Biochemist: How does a binder grip a surface with so few side chains to hold? This site on alanine–tRNA ligase has glycine-rich strands, offering mostly bare backbone, beside a helix and a few charged residues. The binder is a nanobody, and both chains are numbered sequentially.

Target: MPGVDAEALKTAAERLQQKLGESAVVLGSGTEGKVSLVAAFSKSVNGKGLQAGKFIGGIAKMCGGGGGGRPNLAQAGGRDPSKLKEALDSARELLVDGLR

Starting nanobody: QVQLVESGGGSVQAGGSLRLSCAASGSTSSIEAMGWFRQAPGKEREGVAALNTKDGSTYYANSVKGRFTVSLDNAKNTVYLQMNSLKPEDTALYYCAATIFDNDQPLGEFVYDYWGQGTQVTVSA

Modelled complex:
Amino acid sequence: MPGVDAEALKTAAERLQQKLGESAVVLGSGTEGKVSLVAAFSKSVNGKGLQAGKFIGGIAKMCGGGGGGRPNLAQAGGRDPSKLKEALDSARELLVDGLR
Amino acid sequence: QVQLVESGGGSVQAGGSLRLSCAASGSTSSIEAMGWFRQAPGKEREGVAALNTKDGSTYYANSVKGRFTVSLDNAKNTVYLQMNSLKPEDTALYYCAATIFDNDQPLGEFVYDYWGQGTQVTVSA
Repeated sequence: MPGVDAEALKTAAERLQQKLGESAVVLGSGTEGKVSLVAAFSKSVNGKGLQAGKFIGGIAKMCGGGGGGRPNLAQAGGRDPSKLKEALDSARELLVDGLR
Repeated sequence: QVQLVESGGGSVQAGGSLRLSCAASGSTSSIEAMGWFRQAPGKEREGVAALNTKDGSTYYANSVKGRFTVSLDNAKNTVYLQMNSLKPEDTALYYCAATIFDNDQPLGEFVYDYWGQGTQVTVSA
């Protein structure tokens, strides 16, 4: 949802991961001039070589930003919300490829 | 939900000192780190100093090491920036920021979730 703050994104990602179990979750929100992104990756996702911090930092560059964090939970930001949909679509494709 | 309010800005001559304060309210137990950033006119916002609220580790930009000290008063949920030996190039709008994520980039602006409105520091020659 647009305009959702970082605490809400973190909570949503954690609740989704609890519901899904072993999973890779990426959520994003855009407002005027600001993009917020959160990634939550389970241990099985980390076992396939995907780390939330590295992954979400790479995605955030598409939105004119950056980020990082831990292998299991990370955040990123950006300055260009017009790129958010493209960034999330790219994230989905990269996760599908990485989780094969 | 974290709100940050900065104070302590002002004008000072080169060589002087100022102490900035940032009071945090709301979900303050969620805060993993707090930091100070600054933006001079026409420049990008840059990280100045940061403090990990869990282990007390501090981090400083090279341009301020030895002159600035960041500290935390847990009882008041307030972080301070003591600025000594101020130079005209320290003139900027200073922002307090907080993150609810454990992170490995303590001076990176994009890993901070909550921001204050800023307090102006002006250092005259």

Structural biologist: Every structure and binding outcome here is computed, not measured. Each step changes the nanobody's CDR3 loop in the best design so far.

Biochemist: Gain, loss or no change from F110T/Y112S?

Structural biologist: A large predicted loss. Binder F110 lies across the target's G65, G66, G77, G78 and R79, while binder Y112 only grazes target Q75. With both rings removed, the nanobody has no reliable placement. I suspect the broader F110 contact matters more, but the pair cannot show that.

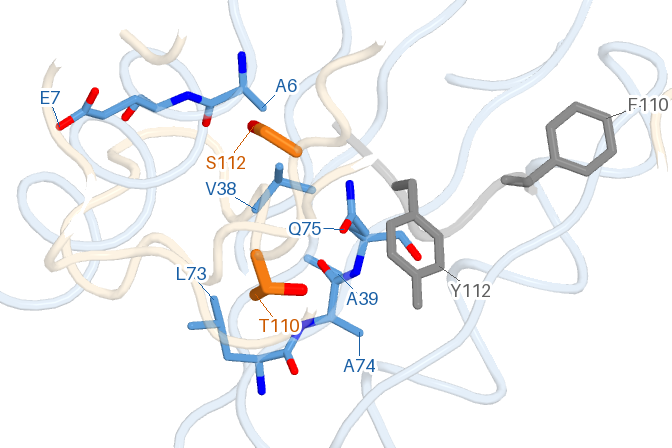
F110T/Y112S laid onto the earlier pose near target V38, L73 and Q75, with old side chains gray, new ones orange and target residues blue. Dashes in these pictures mark polar contacts in a single prediction; the text follows the consensus of the predictions, so the two can differ.

Biochemist: Which direction does binding move with Q105T/F110L?

Structural biologist: Sharply downward, in the prediction. Binder Q105 starts with a hydrogen bond to the backbone of target G67. Threonine is shorter, and leucine lacks the flat face that F110 lays on the glycines. Either could matter, and the variant's pose is too uncertain to inspect.

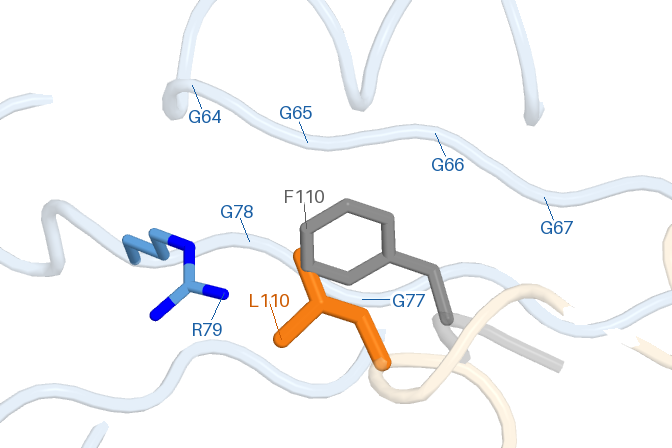
F110L beside target G65, G66, G77 and R79.

Biochemist: Is F110Y/D113N better, worse or the same?

Structural biologist: Better, as modelled, so both substitutions carry forward. Binder Y110 still covers target G65, G66 and G77, and adds hydrogen bonds to R79 and, through its own backbone, Q75. Binder N113 keeps the aspartate's contacts with target A6 and Q75 and bonds backbone to backbone with G3.

Binder V111 and Y114 gain hydrogen bonds to target Q75 and G3 respectively, while binder T99 loses its bond to Q75 and binder E109 its salt bridge to R79. The new bonds may outweigh those losses, though neither substitution earns the credit alone.

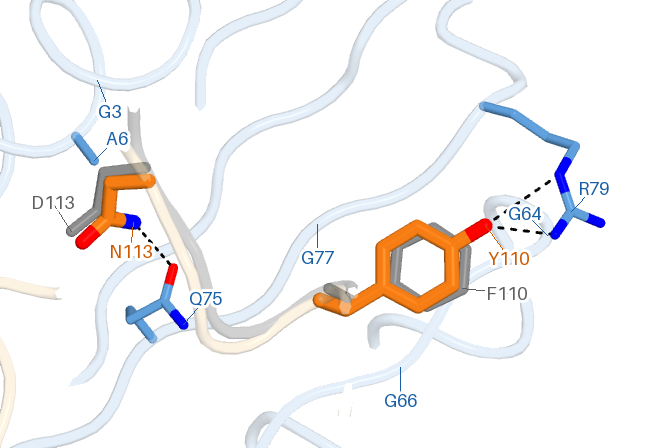
F110Y/D113N with target G3, A6, G66, Q75 and R79.

Biochemist: Should N103F/Y114K be considered a downgrade?

Structural biologist: Yes, a severe predicted downgrade, without a dependable pose. Beforehand, the backbone of binder N103 bonds to target R70, and binder Y114 rests on target G3, hydrogen-bonding to it and to E7. Lysine may not replace that ring against the helix, or phenylalanine may crowd the loop.

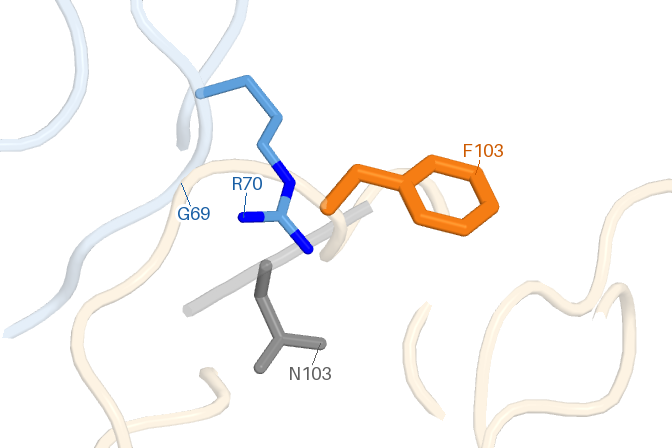
N103F laid onto the earlier pose beside target G69 and R70.

Biochemist: Is Y110G something I'd regret ordering?

Structural biologist: Probably; predicted binding gets far worse, and no clear pose emerges. Glycine removes both the ring covering the target's glycines and the side-chain hydrogen bond to target R79. Where the target has no side chains, the binder apparently must supply the packing surface.

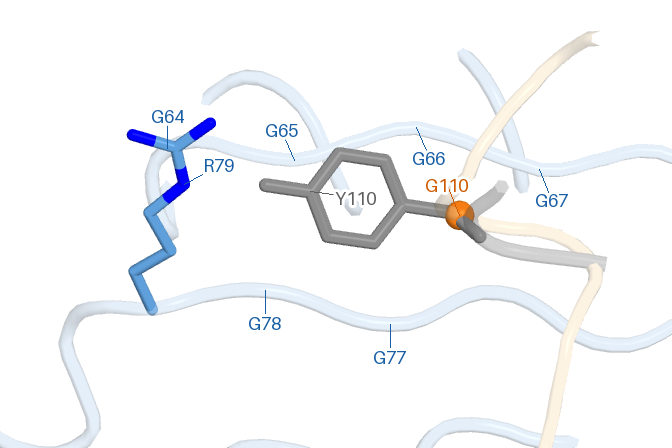
Y110G opposite target G65, G66, G77 and R79.

Biochemist: Does D104S/Y110F reduce the hold on the target?

Structural biologist: Yes, the modelled hold is reduced. Binder S104 loses the aspartate's hydrogen bond to the backbone of target G69, and binder Q105 releases target G67. The restored F110 covers the glycines but has no hydroxyl for target R79, which regains its salt bridge with binder E109. Lost hydrogen bonds from either substitution could be responsible.

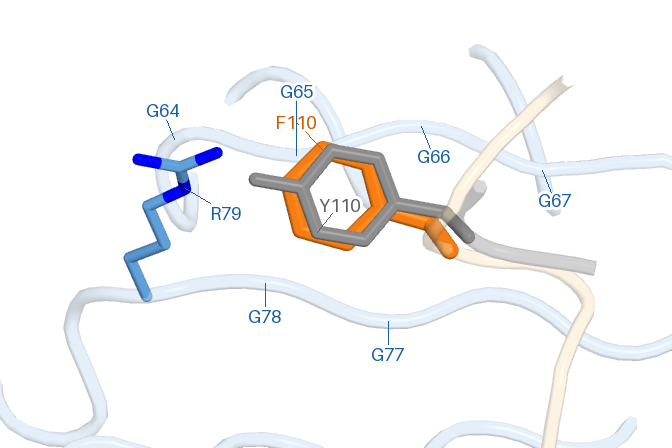
Y110F against target G65, G66, G77, G78 and R79.

Biochemist: Gain, loss or no change from F101A/Y114L?

Structural biologist: A heavy computed loss, leaving the binding mode unresolved. Binder F101 normally nestles among target K10, V38, L73, A74 and Q75, a largely nonpolar space that alanine would scarcely fill. Leucine also lacks the hydrogen-bonding hydroxyl of binder Y114, so the blame may be shared.

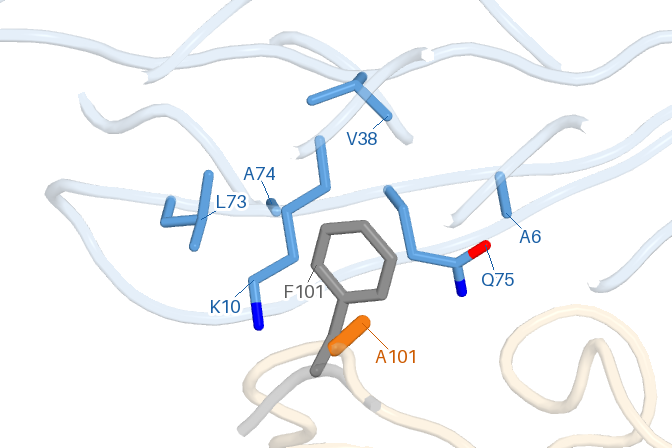
F101A laid onto the earlier pose among target K10, V38, L73, A74 and Q75.

Biochemist: Which way does binding move with N103T/N113P?

Structural biologist: Downward, by prediction. Binder T103 only brushes target R70, where N103 makes a backbone hydrogen bond. Binder P113 stays against target A6 and gains a backbone bond to K34, but loses the bonds to G3 and Q75. Proline has neither a backbone NH nor a side-chain amide, which may explain this. Binder D104 and Y114 also release target G69 and G3, and new contacts with target D5 and E7 apparently fail to compensate.

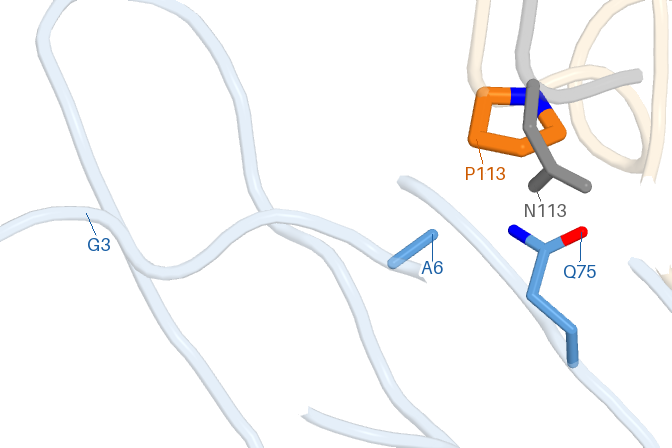
N113P near target G3, A6 and Q75.

Biochemist: Is Y110N better, worse or the same as the best design so far?

Structural biologist: Far worse, as computed. Binder N110 keeps the backbone bond to target Q75, but its packing shrinks to G66 and the bond to R79 disappears. Binder D104 loses its bond to target G69 too. A small polar side chain seems a poor substitute for a broad ring.

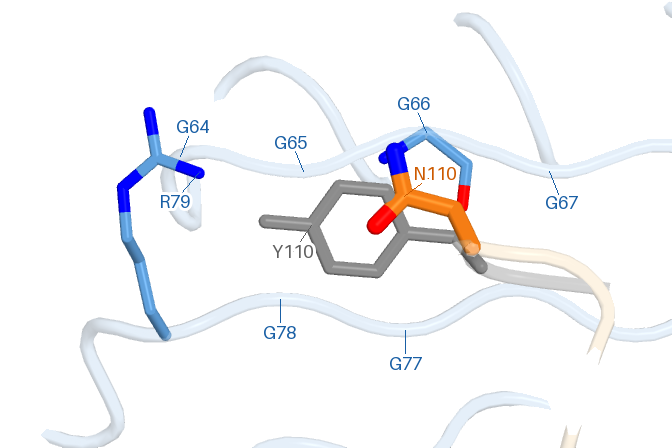
Y110N beside target G65, G66, G77 and R79.

Biochemist: Does D102W count as a downgrade?

Structural biologist: Yes, a large one in the model. Binder D102 forms a salt bridge with target R70; tryptophan still leans on that arginine but offers no charge. Although binder E32 picks up a bridge to R70, binder N103, D104 and Q105 all lose their hydrogen bonds to the target, suggesting that the bulk displaces this stretch of loop.

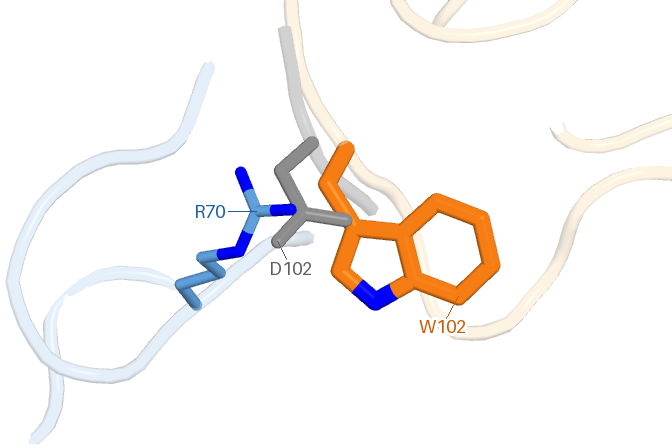
D102W next to target R70.

Biochemist: Would I regret ordering Y110T?

Structural biologist: Probably; expected binding falls steeply, and the nanobody cannot be placed with confidence. Short, branched threonine presumably cannot span the target's glycines and reach its R79 as tyrosine does.

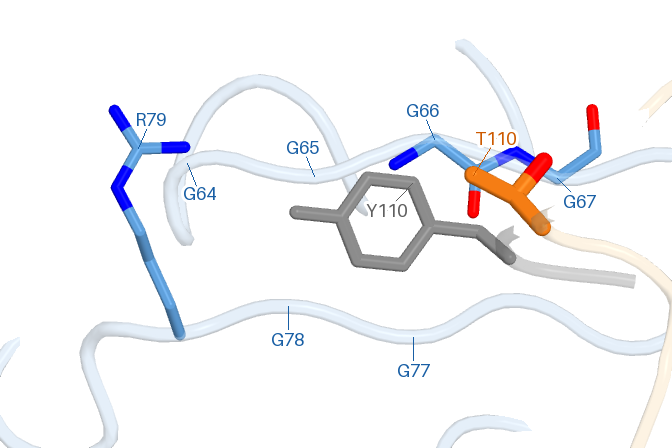
Y110T facing target G65, G66, G77 and R79.

Biochemist: Does T99S/Q105V loosen the hold?

Structural biologist: No, the predicted hold becomes firmer, and this is now the best design so far. Binder S99 hydrogen-bonds to target Q75, where T99 has no lasting contact. Binder V105 gives up the glutamine's bond to target G67 and merely skims G67 and G68, while binder Y110 loses its backbone bond to Q75. The smaller serine may position its hydroxyl more easily, but the contacts do not fully explain the gain or assign it to either substitution.

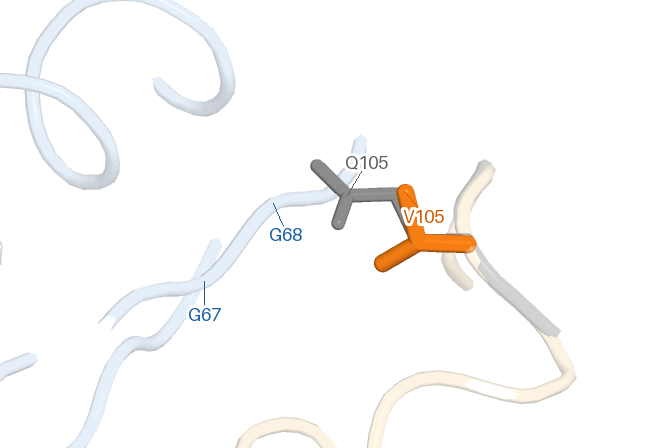
Q105V near target G67 and G68.

Biochemist: Gain, loss or no change from I100T?

Structural biologist: A large modelled loss. Binder T100 keeps the backbone bond to target K10 and trades isoleucine's packing against E7 for a hydrogen bond. Meanwhile, binder S99 and N113 lose their bonds to target Q75, and N113 its bond to target G3. Isoleucine's nonpolar bulk may hold those neighbours in position.

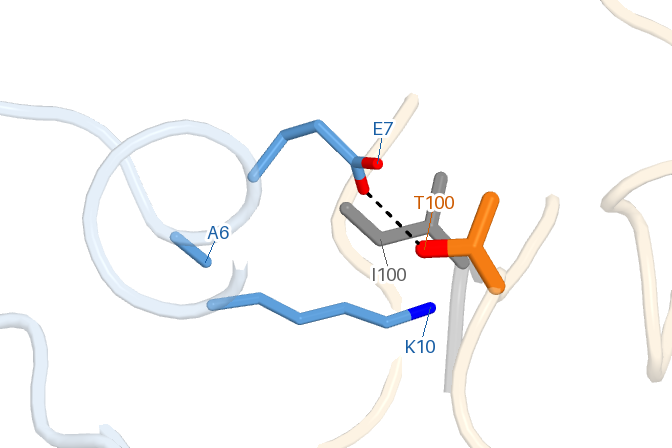
I100T against target A6, E7 and K10.

Biochemist: Where does F101L send binding?

Structural biologist: A long way down, in the prediction. Binder L101 still touches target K10, L73, A74 and Q75 but no longer reaches V38. Binder D102 and Y110 also lose packing against target R70 and G78 respectively. New contacts appear along the target's helix, yet filling this space seems to matter more than simply being hydrophobic.

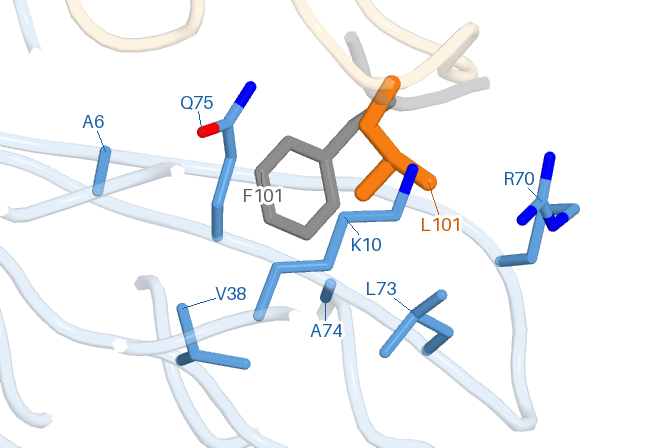
F101L among target K10, V38, L73, A74 and Q75.

Biochemist: With T99S/Q105V in place, is Y110N better, worse or the same?

Structural biologist: Predicted to be worse again, though less drastically. The tyrosine here covers target G65, G66, G77 and G78 and bonds to R79, whereas asparagine retains only G66. That again points to lost coverage.

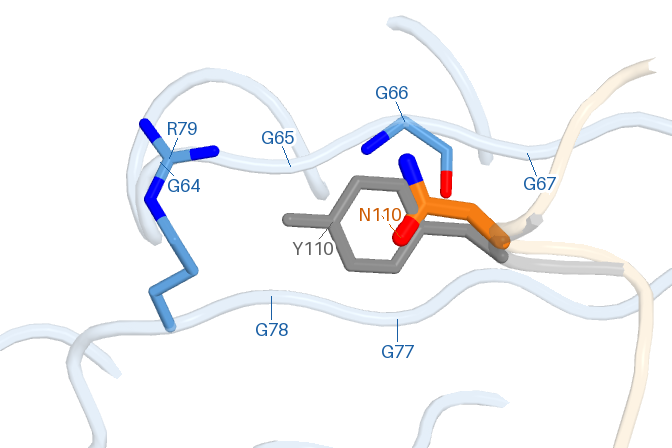
Y110N with target G65, G66, G77, G78 and R79.

Biochemist: Should I consider D102P a downgrade?

Structural biologist: Yes, a computed downgrade. Proline stays in contact with target R70 but cannot form the salt bridge, and it may also constrain the loop.

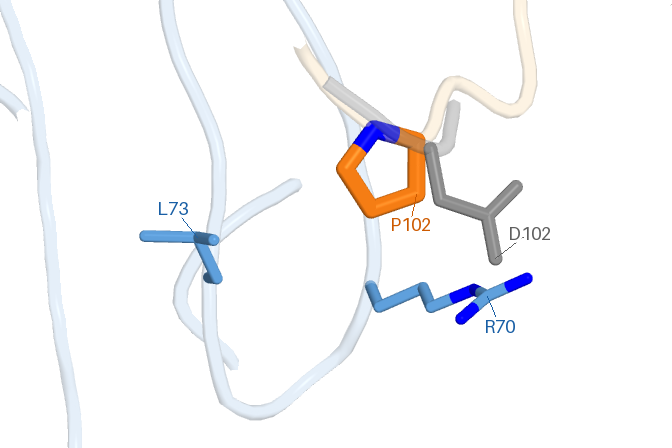
D102P near target R70 and L73.

Biochemist: Is D102T an order I'd regret?

Structural biologist: Probably; modelled binding gets worse. Threonine likewise touches target R70 without pairing with its charge. Since it lacks proline's backbone constraint, the missing salt bridge is the likelier common cause.

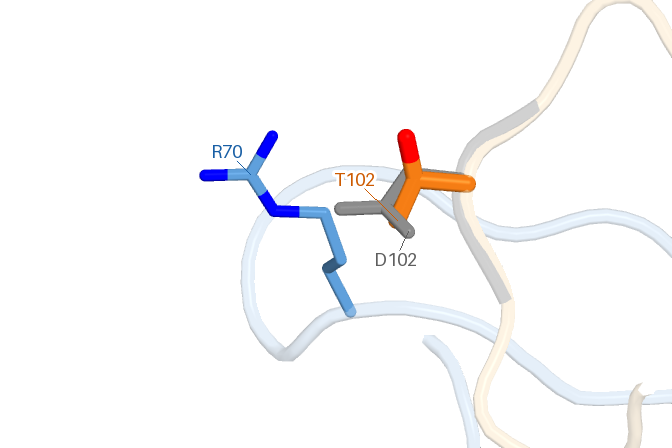
D102T beside target R70.

Biochemist: Does N103T alone weaken the hold?

Structural biologist: No, the hold is predicted to become firmer, and the substitution is kept. Binder T103 makes the same backbone hydrogen bond to target R70 as asparagine, so the contacts do not explain the gain. Branched threonine might favor the bound loop shape. The earlier N103T/N113P loss may therefore reflect the proline, although the surrounding sequence differs.

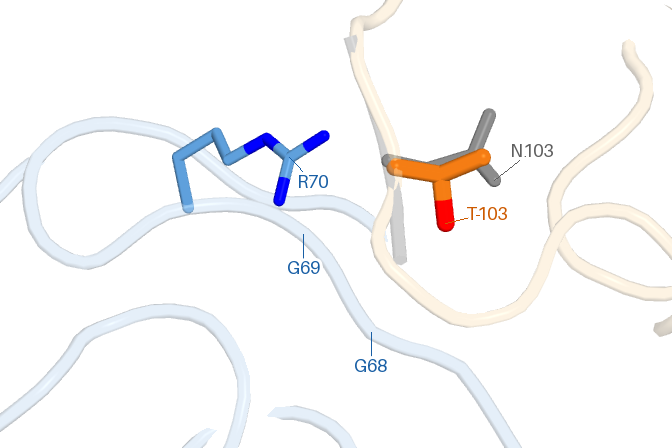
N103T alongside target G68, G69 and R70.

Biochemist: With N103T in place, gain, loss or no change from D102P?

Structural biologist: A large predicted loss. Proline still rests against target R70, but the salt bridge goes, and now so does the backbone bond from binder T103. Losing both may explain the steeper fall.

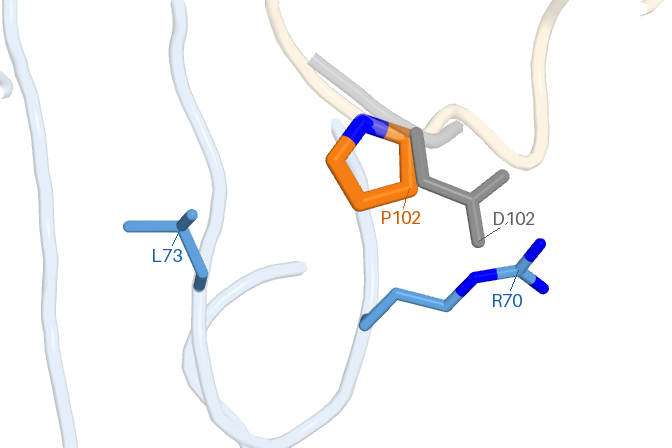
D102P with target R70 and L73.

Biochemist: Which design is best overall?

Structural biologist: The one carrying T99S/N103T/Q105V/F110Y/D113N. It is predicted to bind far better than the start, with a confidently modelled interface.

Final nanobody: QVQLVESGGGSVQAGGSLRLSCAASGSTSSIEAMGWFRQAPGKEREGVAALNTKDGSTYYANSVKGRFTVSLDNAKNTVYLQMNSLKPEDTALYYCAASIFDTDVPLGEYVYNYWGQGTQVTVSA

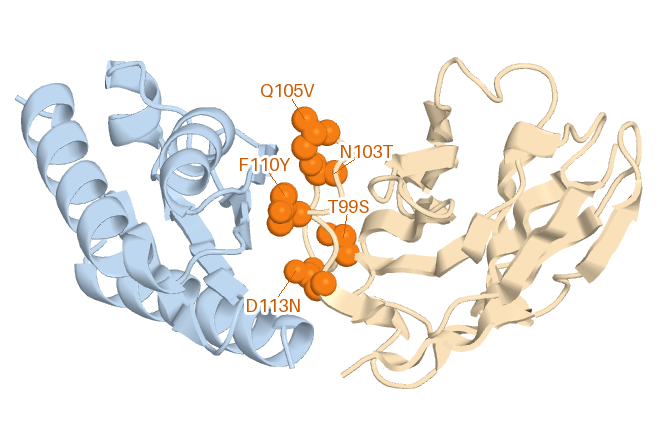
The whole final complex, with the target pale blue, the binder pale orange and side chains that differ from the start as orange spheres.

Biochemist: So what does this target want from a binder?

Structural biologist: The predictions favor a CDR3 with a broad aromatic ring at 110 covering the target's glycines, with tyrosine also able to bond to target R79. They favor phenylalanine at 101 reaching target V38, nonpolar isoleucine at 100 against the helix, and aspartate at 102 pairing with target R70.

Hydrogen bonds surround these anchors: binder S99, V111 and N113 to target Q75, binder N113 and Y114 to the helix, and binder D104 to the backbone of target G69. Their individual worth is less certain, since none is changed alone. Threonine is preferred to asparagine at 103, and 105 can do without its hydrogen bond, at least alongside S99.

The predictions disfavor small side chains at 110, shrinking 101, threonine at 100 and removing the charge at 102, and probably proline at 113 or losing the ring at 114.